Side-chain changes in a minibinder against a putative Shewanella phage tail assembly chaperone

A surface that mixes hydrophobic and charged groups poses a chemical problem: a binder must cover the nonpolar parts without stranding charges away from water or a partner. The largely helical site considered here, on a putative phage tail assembly chaperone from an unclassified Shewanella, was such a surface. All structures and outcomes below were predicted by computation, and none was measured.

The target sequence, possibly one domain of the protein, was: MKKDDMKAIPENEALALLKGMQGAKSVTVPVFLQRQKLHDGVTFSVSLADYNKFLNASQSGKVSLTVASKDLLMHTVDKEHKAFLTELLGVTGMLDFVMGEVIKEVAPHVSSTLD

The starting binder, of 90 residues, was: SELDLDEEELERLSPRELRRLIRAVRRAARRAGDEEARNIARRFAGQARAYIEEIESGEPLEEEISSLFNGMNFLHRTFVQRMRRIEAAQ

Computed backbone of the complex, before any changes:
């Protein structure tokens, strides 16, 4: 019902919104482990090119998800957080956790808008 | 396919339904005979179980639940895309 009642915003406003979304996206990931906050926010700067490179690599069948994920994260993390990230990614499950947080912020939310 | 759930559908699953999805994902990966699909399914199962444990703990930390869900959803989406590639190659 609510989806059918929604009207699109004016096109000029939509275009301005889209243009604002086209740059590199800053993503900040607070880190919790064993119910303790280990970091206030590991920061990544992810461009569309970075994201597309990850998608292509992960879908190629030539590299594992682990390799593609580590390449994305290590390439995009702020230099001051790189040592912490290196240690964090050595902990079981943390690679997928961090990827989940980063991808949520940079990937389009297509299915949510259709439901 | 029955495994292709969007984010909202995945979030609405009960722990019992999610455990059922874990089994279906692992079964599909084994039938495909694809090592990468099997690795993704295994990691999905791990994240999904951690998510279930946090929900069932009775003392939810919203940030941990959200983070575990995001990791689980990422792996689920990646699994579905891998399976679609495998099906397209057959």
């Amino acid at each position: 019902m609510k989806k059918d009642d929604m009207k699109a915003i004016p096109e000029n406003e939509a275009l301005a919104l889209l243009k604002g979304m086209q740059g590199a996206k800053s993503v900040t990931v607070p880190v919790f482990l064993q119910r303790q906050k280990l970091h206030d926010g590991v920061t990544f700067s992810v461009s569309l090119a970075d994201y597309n490179k990850f998608l292509n690599a992960s879908q190629s069948g030539k590299v594992s998800l682990t390799v593609a994920s580590k390449d994305l994260l290590m390439h995009t993390v702020d230099k001051e957080h790189k040592a912490f990230l290196t240690e964090l990614l050595g902990v079981t499950g943390m690679l997928d956790f961090v990827m989940g947080e980063v991808i949520k912020e940079v990937a389009p939310h297509v299915s949510s808008t259709l439901d | 396919s029955e495994l292709d759930l969007d984010e909202e559908e995945l979030e609405r699953l009960s722990p019992r339904e999610l455990r059922r999805l874990i089994r279906a994902v692992r079964r599909a990966a084994r039938r495909a005979g694809d090592e990468e699909a099997r690795n993704i399914a295994r990691r999905f199962a791990g994240q999904a179980r951690a998510y279930i444990e946090e929900i069932e703990s009775g003392e939810p930390l919203e940030e941990e639940i959200s983070s575990l869900f995001n990791g689980m959803n990422f792996l689920h989406r990646t699994f579905v895309q891998r399976m679609r590639r495998i099906e397209a190659a057959q």

Each mutant was made from, and compared with, the best design up to that point, called the working design.

The first mutant changed phenylalanine 74 to valine in the binder's fourth helix. The ring had rested against the target's Phe54, Leu65, Met99, Gly100 and Ile103. Computed binding went down sharply, and the mutant was discarded. It could not be placed reliably on the target, probably because valine was too short to fill this hydrophobic patch.

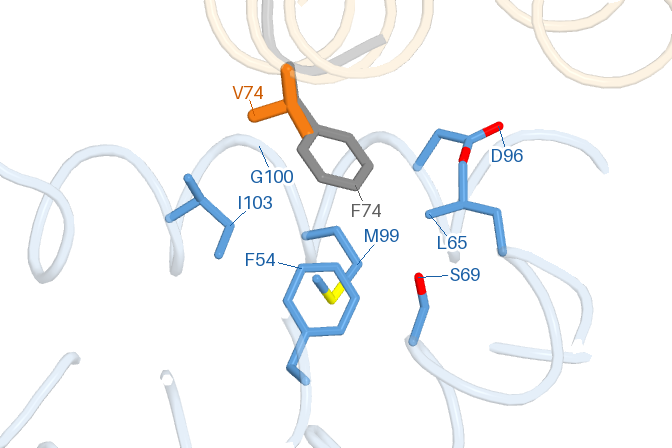
Phenylalanine 74 to valine, overlaid on the earlier pose near target Phe54, Leu65, Met99 and Ile103, with the old side chain gray, the new one orange and target residues blue. Here and below, any dashes link polar atoms that lie close in one sampled model; the text goes by what most predictions agree on, which may be fewer bonds.

Further along that helix, arginine 82, which only grazed the target's Gly61, was changed to tyrosine. The modelled interface improved, and this became the working design. Tyrosine made no persistent contact itself, although binder Ser67 and Leu68 now lay against target Glu101 and Phe97, respectively. Any benefit seemed indirect.

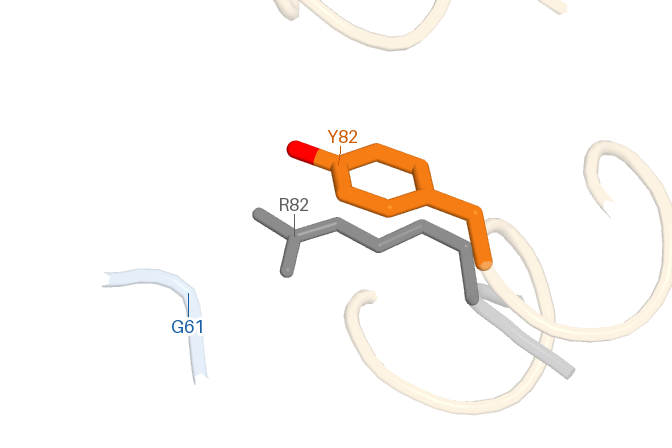
Arginine 82 to tyrosine, beside target Gly61.

Next came glycine 71 to alanine, at a fourth-helix position in faint contact with target Asp96 and Gly100. The change was predicted to be helpful and was kept. Alanine lightly touched the same residues and also Phe97, while some packing by binder Gln47, Glu64 and Ser67 was lost. Since alanine favors a helix more than glycine does, the gain may have come from a steadier backbone.

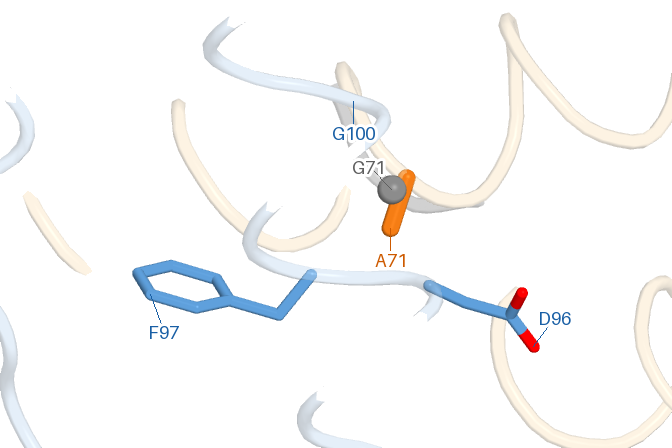
Glycine 71 to alanine, facing target Asp96, Phe97 and Gly100.

In the binder's third helix, glycine 46 had no lasting contact with the target and was changed to arginine. Computed binding stayed about level, so glycine remained. The long side chain found no steady partner either.

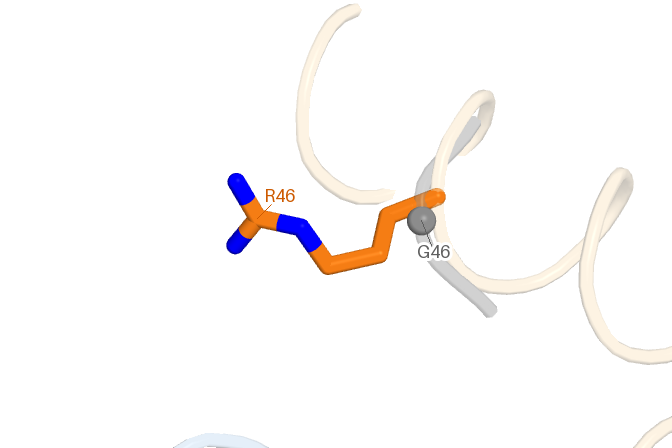
Glycine 46 to arginine, with no target residue near enough to be drawn.

One mutant combined glutamate 36 to valine, glutamate 63 to proline and asparagine 70 to aspartate. Glu36, in the third helix, had lain against target Ser64 and hydrogen-bonded to the backbone of Leu65. In the fourth helix, Glu63 had touched target Phe32, while Asn70 had met Gly100 and Lys104 and hydrogen-bonded to Glu101. The mutant was expected to be a much weaker binder and was dropped. Valine lost the glutamate's contacts, proline still touched Phe32, and aspartate formed a salt bridge with Lys104 but sat close to the like charge of Glu101. The lost hydrogen bonds and the repulsion were plausible causes that could not be separated.

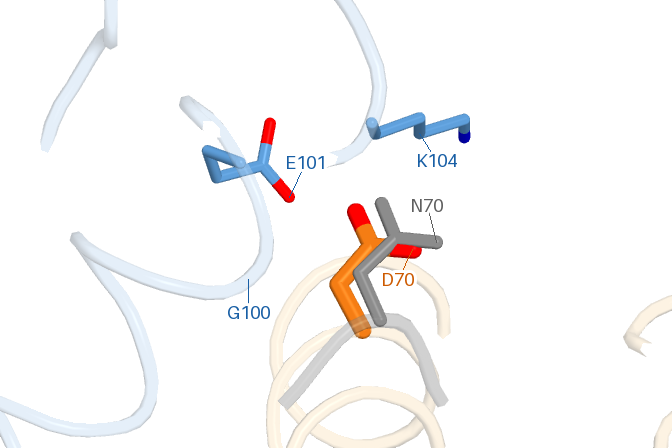
Asparagine 70 to aspartate, among target Gly100, Glu101 and Lys104.

Arginine 43, in the third helix, was then changed to valine. It had made a hydrogen bond to target Thr66 and a salt bridge to Asp96. The modelled interface deteriorated severely, and arginine was retained. No dependable binding position emerged, suggesting that the complex relied on polar links that a short hydrocarbon side chain could not supply.

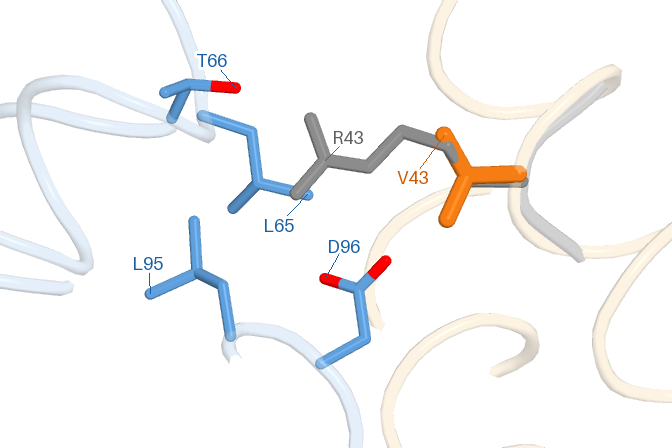
Arginine 43 to valine, overlaid on the earlier pose near target Thr66 and Asp96.

Glutamate 36 to threonine was tried together with tyrosine 82 to histidine and arginine 85 to tyrosine. Glu36 had engaged target Ser64 and Leu65, and Tyr82 had at most brushed Ser58 and Gly61. Arg85, late in the fourth helix, had lain against target Gln59 and Ser60 and hydrogen-bonded to the Gln59 backbone. The combination was predicted to be very harmful and was set aside. Its placement on the target was uncertain. Disrupting both backbone hydrogen bonds might explain this, though no single change could be blamed.

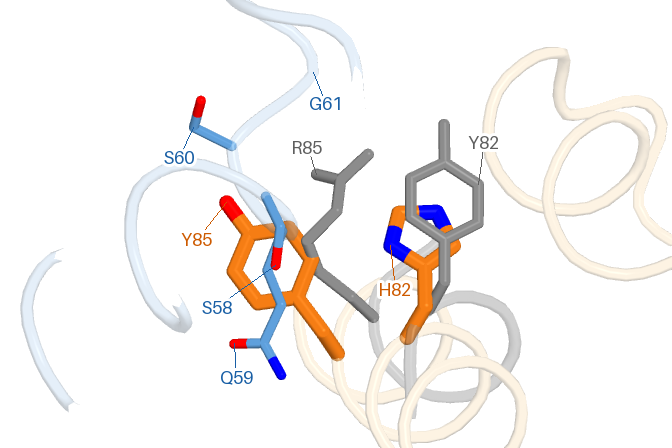
Arginine 85 to tyrosine and tyrosine 82 to histidine, beside target Ser58, Gln59, Ser60 and Gly61.

Glutamate 63, which rested on target Phe32, was next changed to leucine. The predicted effect was neutral, and the working design stood. Leucine kept no regular contact, so the link to Phe32 appeared to matter little.

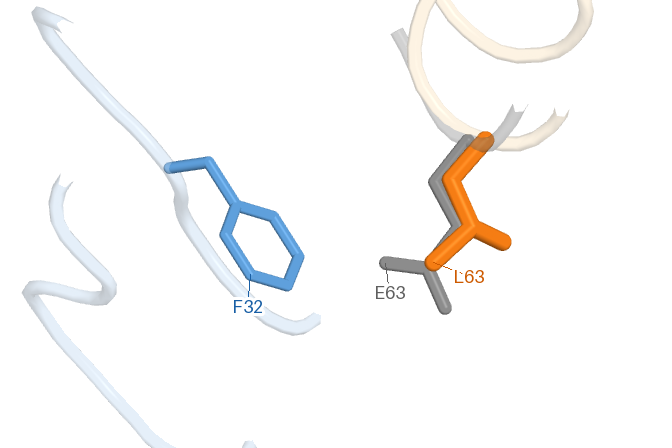
Glutamate 63 to leucine, near target Phe32.

Another mutant carried glutamate 36 to histidine, leucine 61 to tyrosine and asparagine 70 to aspartate. Leu61, in a binder loop, had leaned on target Arg35, while Glu36 and Asn70 had held their hydrogen bonds to target Leu65 and Glu101. Computed binding fell steeply, and the changes were abandoned. No trustworthy arrangement of the complex was found. Each mutant lacking Glu36 had now fared poorly, but other changes, twice including Asp70, always clouded the cause.

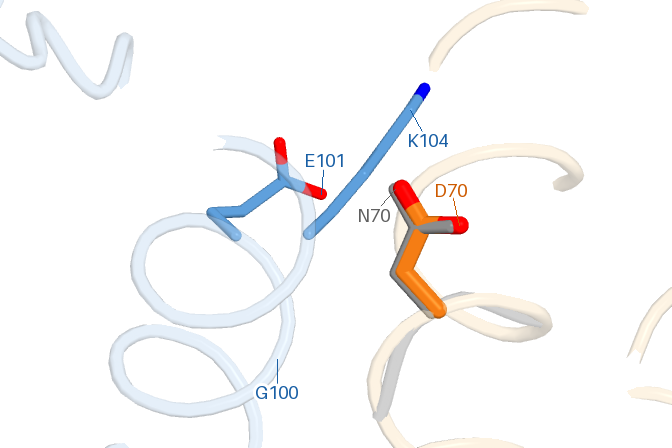
Asparagine 70 to aspartate, overlaid on the earlier pose near target Gly100, Glu101 and Lys104.

Glycine 46 to arginine returned, this time with threonine 78 to proline and tyrosine 82 to glutamine. Gly46 had lacked a partner, Thr78 in the fourth helix had sat against target Leu65, and Tyr82 had skimmed Ser58 and Gly61. This mutant was expected to be a stronger binder and became the working design. Arg46 now reached target Thr92, Pro78 stayed on Leu65, and Gln82 had no stable contact. Elsewhere, binder Ile40 met target Leu65, Phe74 met Asp96, and Arg85 shifted its packing from Gln59 to Gly61. Proline, which often bends a helix, may have helped reseat the binder, but the gain could be assigned only to the whole set, and Arg46 alone had made no difference earlier.

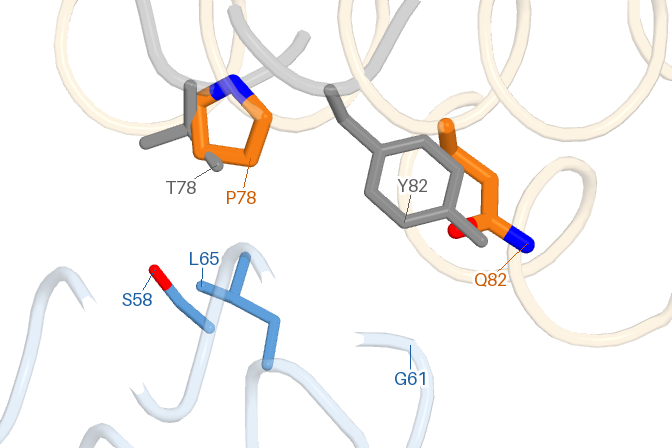
Threonine 78 to proline and tyrosine 82 to glutamine, with target Ser58, Gly61 and Leu65.

In the binder's first helix, glutamate 7 formed a salt bridge with target Lys104 and was shortened to aspartate. The change was predicted to be harmless but offered no gain, and it was not kept. The salt bridge disappeared, implying that it had contributed little, as is common for ion pairs exposed to water.

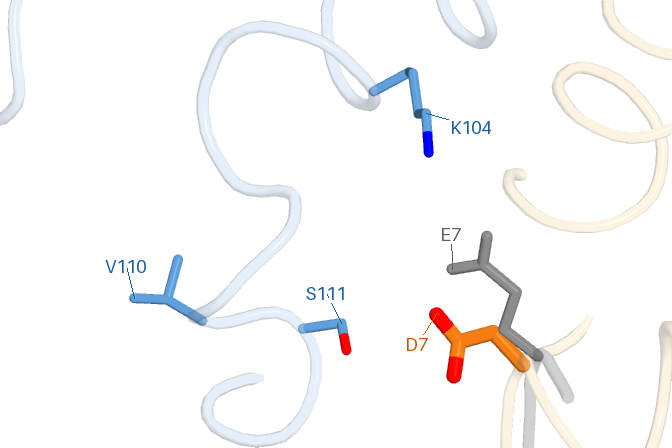
Glutamate 7 to aspartate, near target Lys104, Val110 and Ser111.

Asparagine 70 to tryptophan altered the residue that lay against target Gly100 and Lys104 and hydrogen-bonded to Glu101. The modelled interface deteriorated greatly, so asparagine stayed. Tryptophan preserved the packing but lost the hydrogen bond, and its bulk may have been hard to accommodate. Together with the aspartate mutants, this suggested a preference for a compact, neutral hydrogen-bond donor.

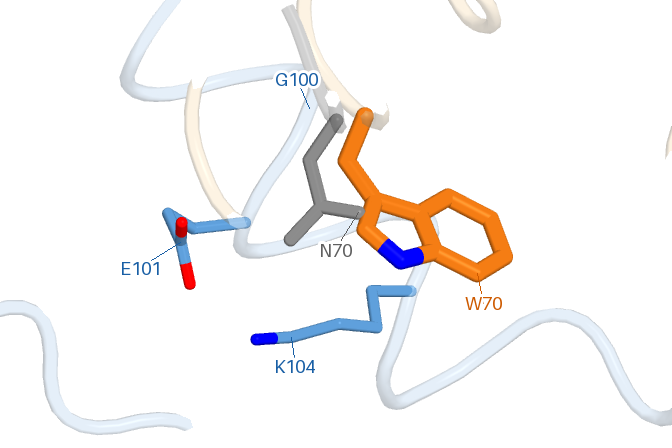
Asparagine 70 to tryptophan, against target Gly100, Glu101 and Lys104.

Leucine 75, a fourth-helix residue resting on target Asp96, was changed to valine. Computed binding went down, and the mutant was rejected. Valine still touched Asp96, as binder Gln47 now did too, so the contacts gave no clear explanation. Valine's shorter reach and lower helix propensity were possible reasons.

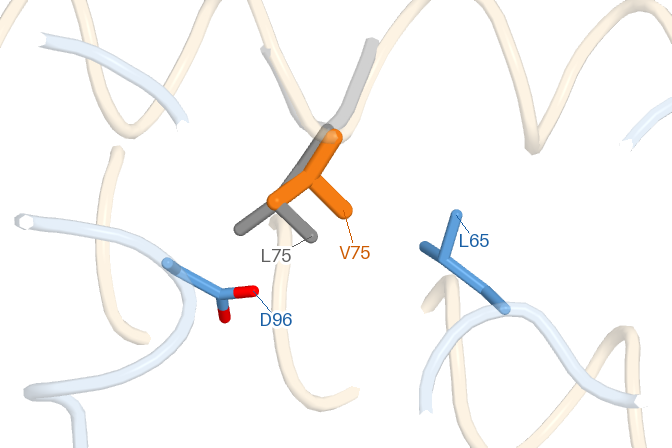
Leucine 75 to valine, near target Leu65 and Asp96.

Proline 78, lying against target Leu65, was then changed to glutamate. The mutant was expected to bind about as well, and proline was left in place. Glutamate also lay against Leu65, although binder Phe74 lost its contact with Asp96. Such tolerance argued against any special need for proline or a helix bend.

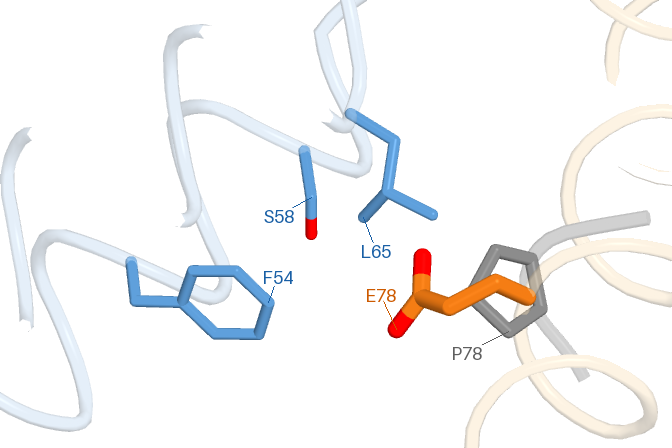
Proline 78 to glutamate, with target Phe54, Ser58 and Leu65.

Arginine 85 to asparagine replaced a side chain that hydrogen-bonded to the backbone of target Gln59 and touched Gly61. The change was predicted to be harmful and was not adopted. Asparagine kept the hydrogen bond but no longer reached Gly61, while binder Leu68 and Ala71 gained contact with target Phe97. Arginine's length or charge therefore seemed to add something beyond the hydrogen bond.

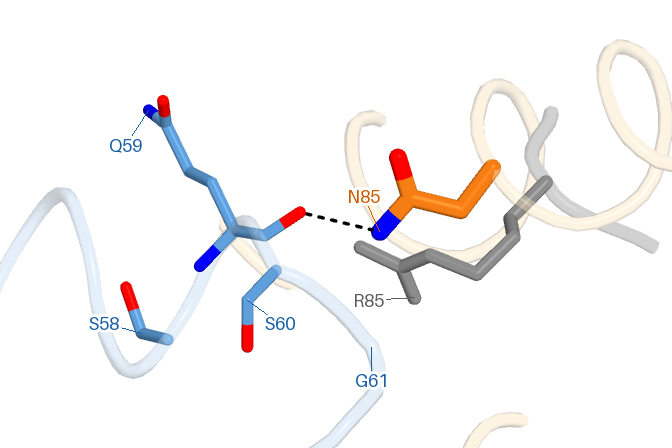
Arginine 85 to asparagine, beside target Ser58, Gln59, Ser60 and Gly61.

Glutamine 47, in the third helix, had only slight contact with target Gly93 and Asp96 and was changed to arginine. Computed binding was essentially unchanged, and glutamine remained. Arginine lay against Asp96 and Phe97 and made a salt bridge to Asp96, and binder Leu68 and Ala71 also gained packing. However, binder Ser67 lost its hold on target Phe97 and Glu101, so gains and losses may have cancelled.

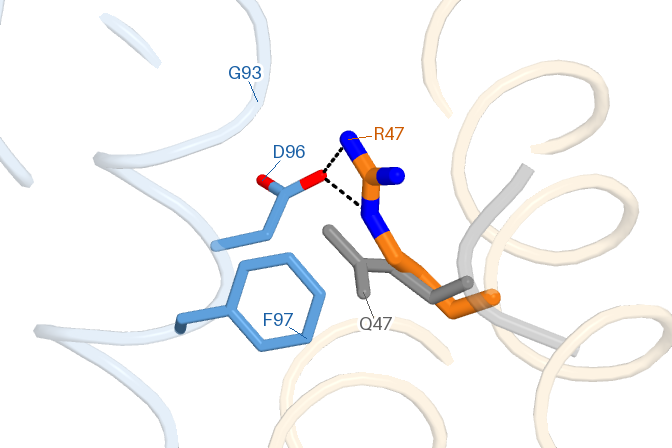
Glutamine 47 to arginine, facing target Gly93, Asp96 and Phe97.

Also in the third helix, arginine 43 to glutamine was combined with arginine 46 to tyrosine and glutamate 54 to leucine. Arg43 had bonded to target Thr66 and Asp96, Arg46 had touched Thr92, and Glu54 had no consistent partner. The mutant was expected to be a far weaker binder and was discarded. It took up no reliable position. Loss of Arg43 was the likeliest cause, given the valine result, although the other changes could have contributed.

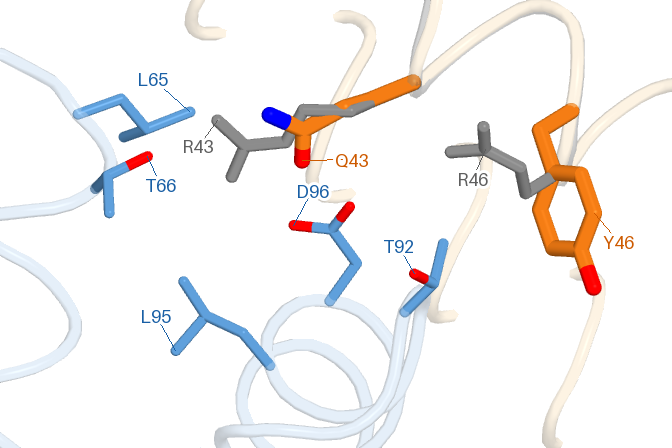
Arginine 43 to glutamine and arginine 46 to tyrosine, overlaid on the earlier pose near target Thr66, Thr92 and Asp96.

The best design overall carried glycine 46 to arginine, glycine 71 to alanine, threonine 78 to proline and arginine 82 to glutamine, the last by way of tyrosine. It was expected to be a much stronger binder than the starting design, and its interface was modelled with confidence.

Its sequence was: SELDLDEEELERLSPRELRRLIRAVRRAARRAGDEEARNIARRFARQARAYIEEIESGEPLEEEISSLFNAMNFLHRPFVQQMRRIEAAQ

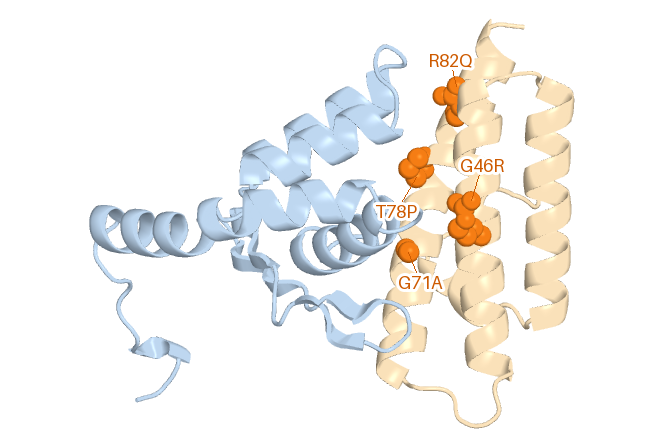
The whole final complex, with the target pale blue, the binder pale orange and side chains differing from the start shown as orange spheres.

For this target, the predictions favored a binder with a large hydrophobic side chain at position 74, over target Leu65 and Met99, and an arginine at 43 reaching Thr66 and Asp96. They also favored a compact, neutral donor at 70 for target Glu101, alanine over glycine at 71, leucine over valine at 75, and a long, basic side chain at 85 beside target Gln59 and Gly61. Glutamate at 36, bonded to the target's Leu65 backbone, appeared worth keeping, though it was never changed alone. Binder positions 7, 47, 63 and 78 tolerated the single changes tried, and an added salt bridge did not guarantee a gain. The changes to avoid, by these predictions, were shrinking Phe74, Leu75 or Arg85, removing Arg43, and placing a bulky ring or, less certainly, a negative charge at position 70.